The site on this target posed a familiar chemical problem: how to cover a greasy patch whose rim is charged and polar. The target was a KilA-N DNA-binding domain-containing protein from a Bacteroidales bacterium, and its partner was a helical minibinder of 64 residues. Every structure and binding effect you will meet here was computed, and none was measured.

The target sequence was: MKYFTLIQRVKRVTFEIRIMEMEGDISLFLAIEKMMQESLFMHQGKLVVKDVDLAAIYGVKVTDLRTKIRENISRFPSDFMIETCKGEYALTEPGILMLGGLLRSERARRVHMQFIEYFVHLLHDNGMSVFDLIKTVKNEL

The binder began as: MKFLTDEFFEELESLDLEEQLEFLESRYDEAVDDYEETKDIELEIEGLKIDYYINEVKMDIEAQ

Computed backbone of the complex, before any changes:
Amino acid sequence: MKYFTLIQRVKRVTFEIRIMEMEGDISLFLAIEKMMQESLFMHQGKLVVKDVDLAAIYGVKVTDLRTKIRENISRFPSDFMIETCKGEYALTEPGILMLGGLLRSERARRVHMQFIEYFVHLLHDNGMSVFDLIKTVKNEL
Amino acid sequence: MKFLTDEFFEELESLDLEEQLEFLESRYDEAVDDYEETKDIELEIEGLKIDYYINEVKMDIEAQ
């Protein structure tokens, strides 16, 4: 958790400044960032968020979210998702970005756009390109 | 923004679903190429947002 917490603090300040200047959706972004800080944890060497917490963030039922994952399971290789208990999932940053593209509500769209902003900066600071991660999964489909 | 401009959305709205998909996929490929040349993180953000619209159009086509 120390690695992510340190990066979150630095990126949070920079990200908040950008959001204040870019869009009027500041309260949703701050709520997402707070929930992410409270929900993100280390599991098997990966930083993940539980499906129940993602469902709350996206404003969907966890059962509907799990159904979407299972219907699209080939989009969630082990770098994107871990099964924490039977039928329960935790998603990494690229897994969360993959999930948001499968949800159809207006709230899910707004949340997903904020996750794109958040995770691209986070991954880029760690030398990772989200394009490369997503492109690999799309090519295997 | 280089890609997600008012002109981009005006063009997108004028197209039918299959044309929208072709337009979006072309703009996505361009954003990836431009990102690979410049490593400008804003191009990666734009490309991922275009990818979101690609997925929406694909779902709309499938729902016809």
């Amino acid at each position: 958790m120390k690695y992510f917490t340190l990066i979150q603090r630095v990126k949070r300040v920079t990200f908040e400044i950008r959001i204040m200047e870019m869009e009027g959706d500041i309260s949703l972004f701050l709520a997402i960032e707070k929930m992410m800080q409270e929900s993100l944890f280390m599991h098997q060497g990966k930083l993940v968020v539980k499906d129940v917490d993602l469902a709350a963030i996206y404003g969907v039922k966890v059962t509907d979210l799990r159904t979407k994952i299972r219907e699209n399971i080939s989009r969630f290789p082990s770098d994107f998702m871990i099964e924490t208990c039977k039928g329960e999932y935790a998603l990494t940053e690229p897994g969360i970005l993959m999930l948001g593209g499968l949800l159809r509500s207006e709230r899910a769209r707004r949340v997903h756009m904020q996750f794109i902003e958040y995770f691209v900066h986070l991954l880029h600071d760690n030398g990772m390109s989200v394009f490369d991660l997503i492109k690999t999964v799309k090519n295997e489909l | 923004m280089k890609f997600l401009t008012d002109e981009f959305f005006e063009e997108l709205e004028s197209l039918d679903l299959e044309e929208q998909l072709e337009f979006l996929e072309s703009r996505y490929d361009e954003a990836v190429d431009d990102y690979e040349e410049t490593k400008d993180i804003e191009l990666e953000i734009e490309g991922l947002k275009i990818d979101y619209y690609i997925n929406e159009v694909k779902m709309d086509i499938e729902a016809q």

The binder's third helix lay along the target's Met113, Ile116, Val120 and Val130, while its second helix leaned on Phe131. Around them stood the target's Arg104, Glu117, His121, His124 and Asp132. Each design was built on the best one so far, which I'll call the template, and compared with it.

We begin in the third helix, with glutamate 44 to phenylalanine, leucine 48 to alanine and glutamate 56 to leucine. Glu44 had hydrogen-bonded to the target's Ser129 and the backbone of Val130 and Phe131, Leu48 had rested on Ile116, Val130 and Phe131, and Glu56 had grazed Arg104. With these mutations in place, predicted binding was far weaker. The binder shifted to another pose, with Phe44 on the target's Pro94 and Leu97, Ala48 hardly engaged, and Leu56 on the target's Leu6, Arg9 and Met113. Losing polar anchoring and hydrophobic bulk together may have dislodged it, but the blame could not be divided.

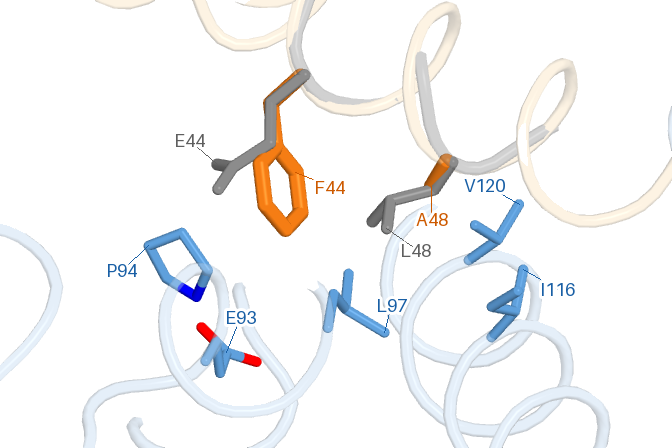
Glutamate 44 to phenylalanine and leucine 48 to alanine near the target's Pro94, Leu97 and Ile116, with the old binder laid onto the new pose, old side chains gray, new ones orange and target residues blue. These views use one predicted model apiece and draw its polar contacts as dashes; the text follows the consensus of the predictions, so the two can differ.

Next came asparagine 55 to leucine, at a third-helix position that brushed the target's Arg75 and Gly101. Modelled binding afterward was on par with the template's. The leucine settled against Gly101, but a glycine probably offered too little surface to matter.

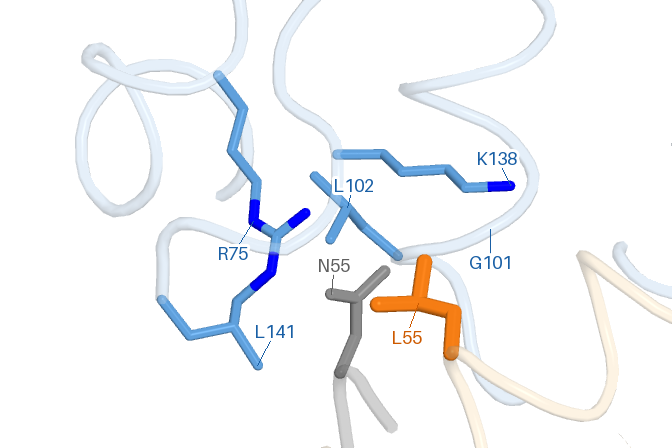
Asparagine 55 to leucine, beside the target's Arg75 and Gly101.

Another design combined isoleucine 41 to leucine, isoleucine 45 to leucine and methionine 59 to glutamate. Along the third helix, Ile41 had touched the target's Val120, His121 and His124, Ile45 had touched Glu117 and Val120, and Met59 had lain against Arg104. Once these were in the sequence, expected affinity was lower. Both leucines kept the old partners, and Leu45 added Ile116. Glu59 formed a salt bridge with Arg104, but the binder's Asp60 lost its own, so one bridge may merely have replaced another. That did not explain the decline, and no mutation was isolated.

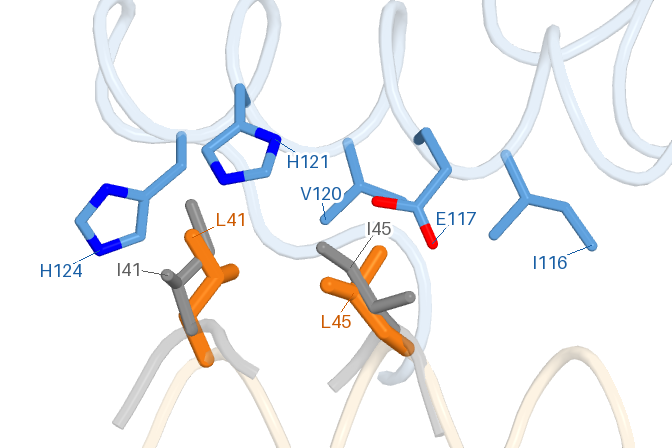
Isoleucines 41 and 45 to leucine, with the target's Ile116, Glu117, Val120, His121 and His124.

In the second helix, tyrosine 35 to asparagine replaced a ring that lay against the target's Phe131. On assessment, this binder was predicted to underperform the template badly. It had no reliable pose, so I can only infer that a short amide was a poor substitute for aromatic packing.

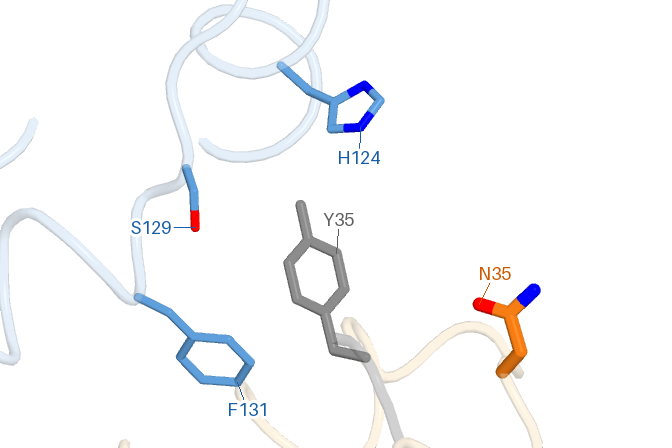
Tyrosine 35 to asparagine, laid onto the earlier design's pose near the target's His124, Ser129 and Phe131.

Leucine 48 to phenylalanine changed the residue seated among the target's Ile116, Val130 and Phe131. This variant was expected to leave the binder far less able to bind. No trustworthy pose emerged. Both residues are hydrophobic, so the likely trouble was fitting a broad, rigid ring into that space.

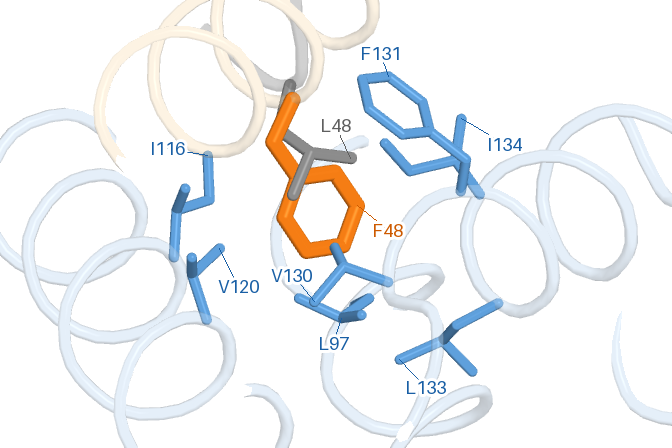
Leucine 48 to phenylalanine, among the target's Ile116, Val120, Val130 and Phe131.

Lysine 39 to arginine lay in the loop between the second and third helices, where the lysine had made no lasting target contact. The computed consequence was strengthened binding, and this design became the template. Arg39 formed a salt bridge with the target's Asp132, and the binder's Glu36 gained one with Lys135. The charge was unchanged, so arginine's reach and its flat guanidinium, well suited to pairing with a carboxylate, probably made the difference.

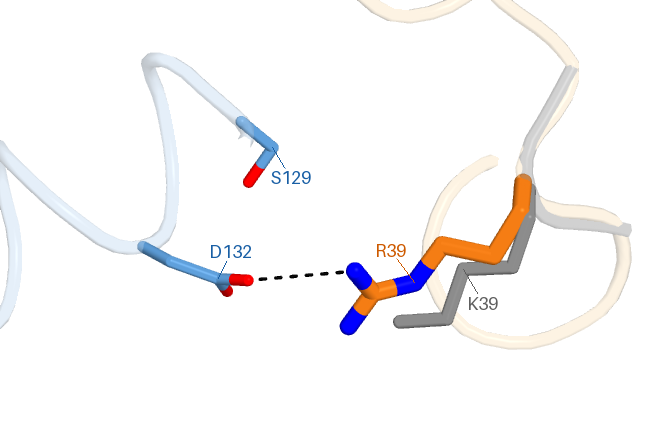
Lysine 39 to arginine, near the target's Ser129 and Asp132, with the old binder laid onto the new pose.

With Arg39 carried forward, we turn to isoleucine 41 to histidine. In this template, the isoleucine leaned on the target's His121 and His124. With histidine in place, predicted binding was about the same. It kept those partners, added Val120 and hydrogen-bonded to His121, while the binder's Tyr35 lost the packing and hydrogen bond it had been making with His124. Gains and losses may have cancelled.

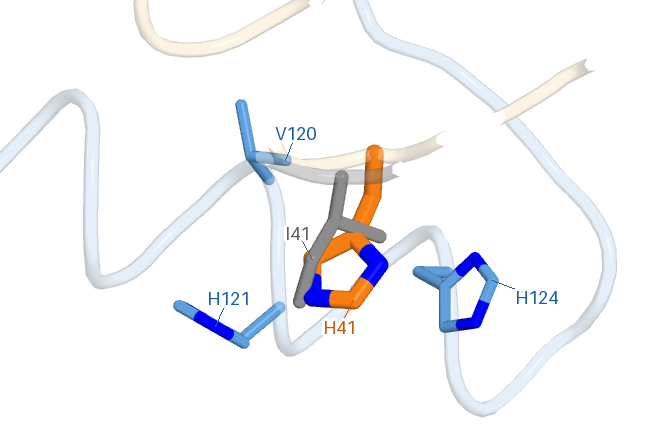
Isoleucine 41 to histidine, beside the target's Val120, His121 and His124.

Over in the first helix, aspartate 6 to glutamate lengthened a side chain that formed a salt bridge with the target's Arg18. Computed binding after the mutation matched the template's. The glutamate held no steady contact, which suggested that this outlying bridge had contributed little.

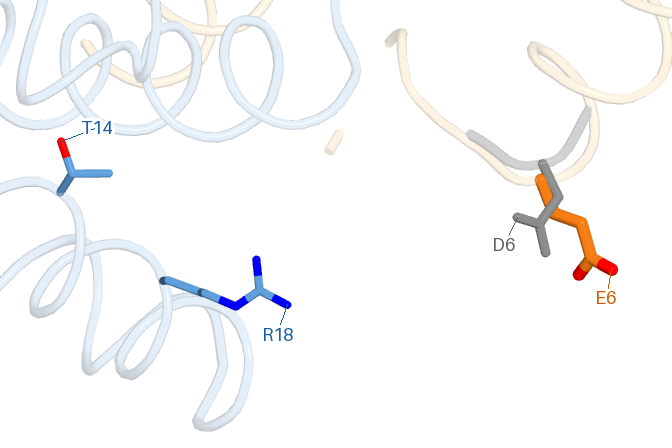
Aspartate 6 to glutamate, near the target's Thr14 and Arg18.

Glutamate 44 to phenylalanine then appeared on its own. The glutamate had packed among the target's Val120, Val130 and Phe131, hydrogen-bonding to His124 and to the backbone of Val130 and Phe131. Once phenylalanine was in the sequence, predicted affinity was much lower, and no dependable pose remained. The neighbors looked greasy, but backbone NH groups need an acceptor when they are buried. A carboxylate can supply that and a phenyl ring cannot, which probably explained the loss.

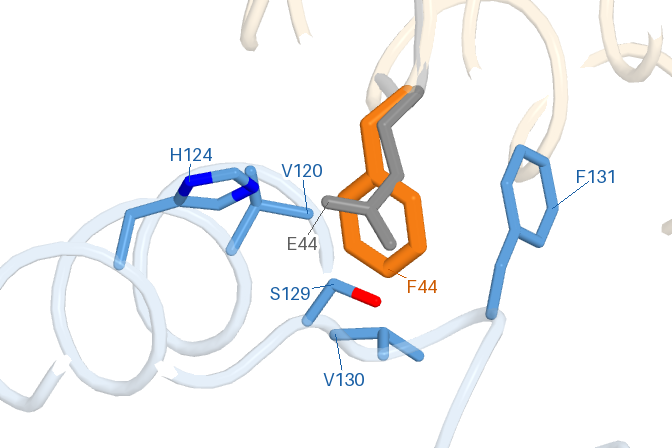
Glutamate 44 to phenylalanine, laid onto the earlier design's pose by the target's Val120, His124, Val130 and Phe131.

Isoleucine 41 to proline returned to the start of the third helix, where the isoleucine met the target's His121 and His124. In the calculations this binder outperformed the template, and it took over that role. Pro41 touched only His124, the binder's Tyr35 and Glu44 lost their hydrogen bonds to that histidine, and its Glu42 came near the target's like-charged Glu117. These contacts did not explain the gain. Proline often suits a helix's first turn, so it may have steadied the backbone.

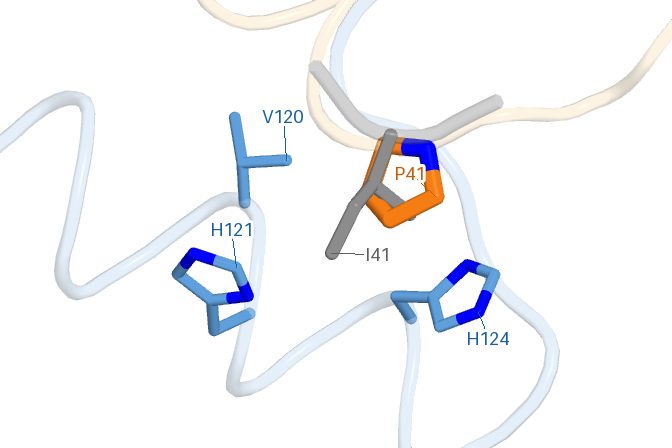
Isoleucine 41 to proline, with the target's Val120, His121 and His124.

On the template carrying Arg39 and Pro41, leucine 48 to glutamate altered the contact with the target's Ile116, Val130 and Phe131. The variant was expected to be less able to bind. Glu48 still reached Ile116 and Val130 but gave up Phe131, and the binder's Ile45 slipped off Ile116. Although Glu42 was no longer close to Glu117, stripping water from a charge among nonpolar side chains probably cost more.

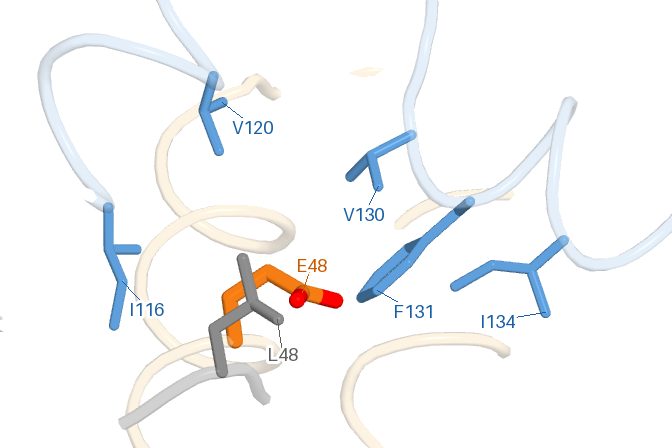
Leucine 48 to glutamate, among the target's Ile116, Val130 and Phe131.

Valine 32 to proline, tyrosine 35 to arginine and isoleucine 45 to phenylalanine came together. Val32 and Tyr35 had both covered the target's Phe131, with Tyr35 also meeting Ser129, and Ile45 had lain across Ile116, Glu117 and Val120. The predicted consequence was greatly weakened binding, without a credible pose. A proline within a helix, a charge replacing a ring and added bulk were all plausible causes, and this design could not separate them.

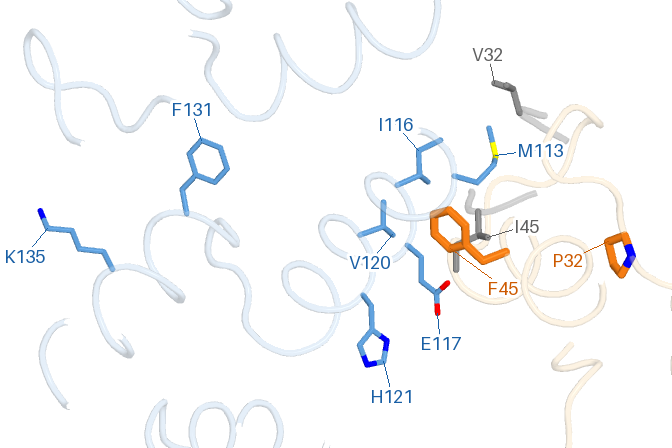
Isoleucine 45 to phenylalanine and valine 32 to proline, with the target's Ile116, Glu117, Val120 and Phe131.

Tyrosine 28 to glutamine changed another second-helix ring resting on the target's Phe131. With glutamine in place, modelled binding was about the same as the template's. Gln28 had no consistent partner, and the binder's Glu42 no longer sat near Glu117. Apparently this ring was dispensable, perhaps because other residues still covered Phe131.

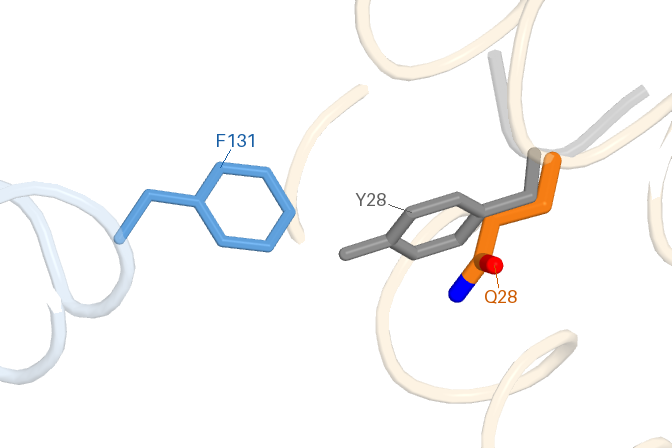
Tyrosine 28 to glutamine, near the target's Phe131.

Then came tyrosine 35 to phenylalanine, glycine 47 to alanine and glutamate 56 to asparagine. Tyr35 had packed against the target's Ser129 and Phe131, while in the third helix Gly47 had only skimmed Phe131 and Glu56 had only skimmed Arg104. Predicted binding after these mutations was better than the template's, and all three were carried forward. Phe35 kept the ring's contacts, Ala47 pressed on Phe131, and Asn56 packed against Arg104 and hydrogen-bonded to it. Alanine also favors a helix more than glycine does. Any of these might have helped, but none could be credited alone.

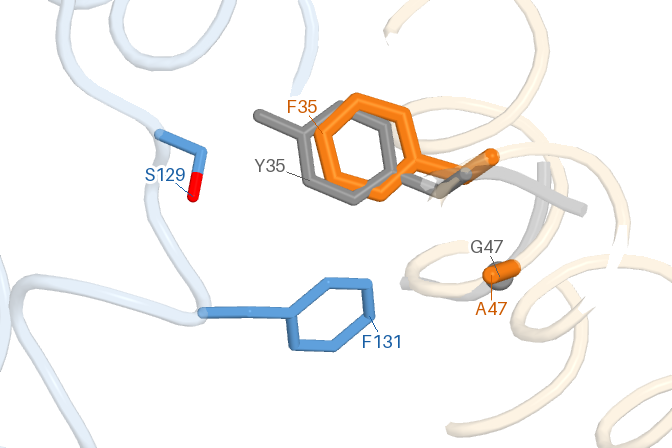
Tyrosine 35 to phenylalanine and glycine 47 to alanine, by the target's Ser129 and Phe131.

Glutamate 44 to arginine reversed the charge of the residue hydrogen-bonded to the target's backbone at Val130 and Phe131. Once arginine was in the sequence, computed affinity was far lower. Arg44 retained only Val120. The binder's Ile45 picked up His121, but Phe35 left Ser129 and Phe131, and Arg39 lost its bridge to Asp132. Like phenylalanine, arginine's side chain cannot accept those hydrogen bonds, and their loss seemed to loosen the neighboring contacts too.

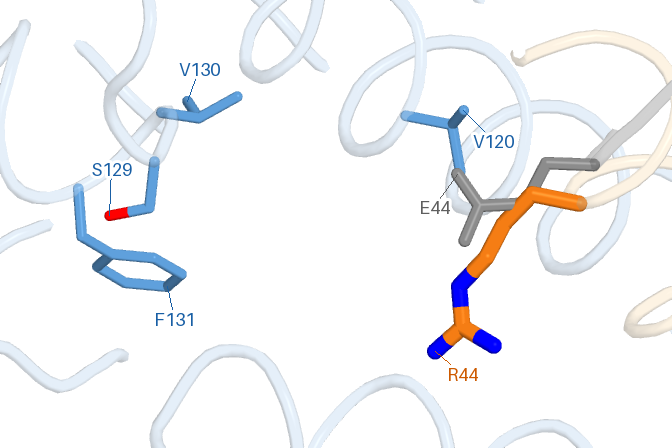
Glutamate 44 to arginine, with the target's Val120, Ser129, Val130 and Phe131.

Farther along the third helix, tyrosine 52 to proline replaced a ring lying against the target's Arg109, His112 and Met113. This binder was predicted to underperform the template. Pro52 touched just Gly101 and His112, and the binder's Met59 came away from Arg104. Proline covered less surface and, in the middle of a helix, probably disrupted the backbone hydrogen bonding as well.

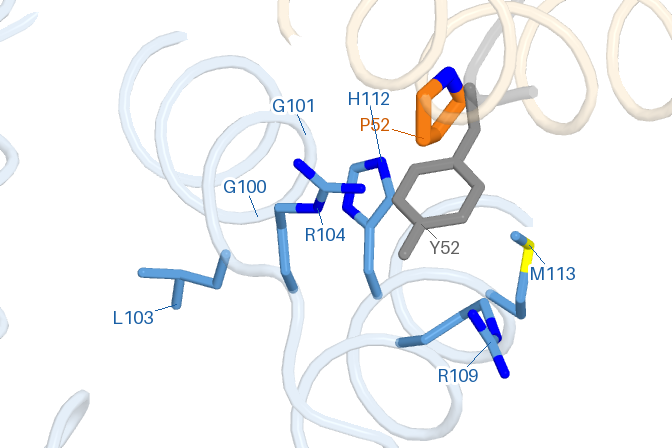
Tyrosine 52 to proline, near the target's Gly101, Arg109, His112 and Met113.

Leucine 48 to isoleucine moved a methyl group in the side chain that met the target's Ile116, Val130 and Phe131. The variant was expected to leave the binder less able to bind. Ile48 kept the same partners, and the binder's Ile45 gained His121, so the contacts offered no explanation. Branching closer to the backbone may have suited the pocket or the helix less well.

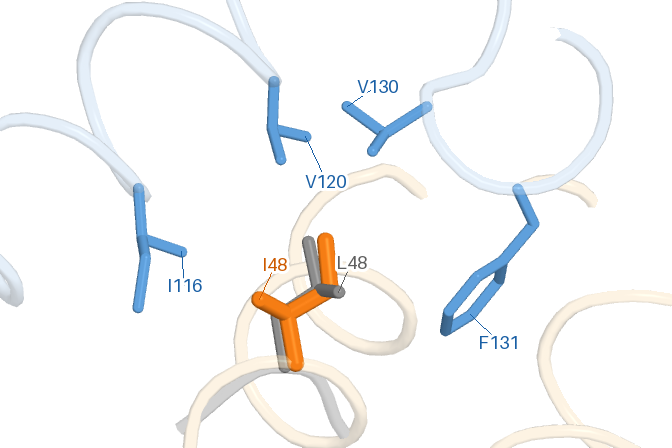
Leucine 48 to isoleucine, among the target's Ile116, Val120, Val130 and Phe131.

The best design overall therefore carried Phe35, Arg39, Pro41, Ala47 and Asn56. It was predicted to bind far better than the starting binder, with a confidently modelled interface.

Its sequence was: MKFLTDEFFEELESLDLEEQLEFLESRYDEAVDDFEETRDPELEIEALKIDYYINNVKMDIEAQ

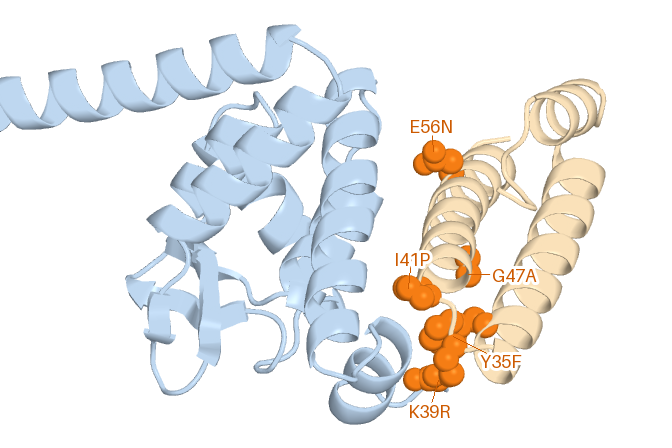
The final complex, with the target pale blue, the binder pale orange and the side chains that differ from the start as orange spheres.

So what did this target want? At the center, the predictions favored glutamate at binder position 44, accepting hydrogen bonds from the target's backbone at Val130 and Phe131, and leucine at 48, fitted against Ile116, Val130 and Phe131. They favored an aromatic ring at 35 over the target's Phe131 and tyrosine at 52 against Arg109, His112 and Met113. At the rim they favored arginine at 39 facing Asp132, and proline at 41 where the helix began. Phe35, Ala47 and Asn56 were favored only as a set.

The binder's Val32, Ile45, Lys49, Tyr53, Met59 and Asp60 completed the interface, though none was tested alone, while positions 6, 28 and 55 tolerated the mutations tried. The predictions argued against a ring or a positive charge at 44, extra bulk, charge or earlier branching at 48, a small polar side chain at 35, and proline in the middle of the binding helix.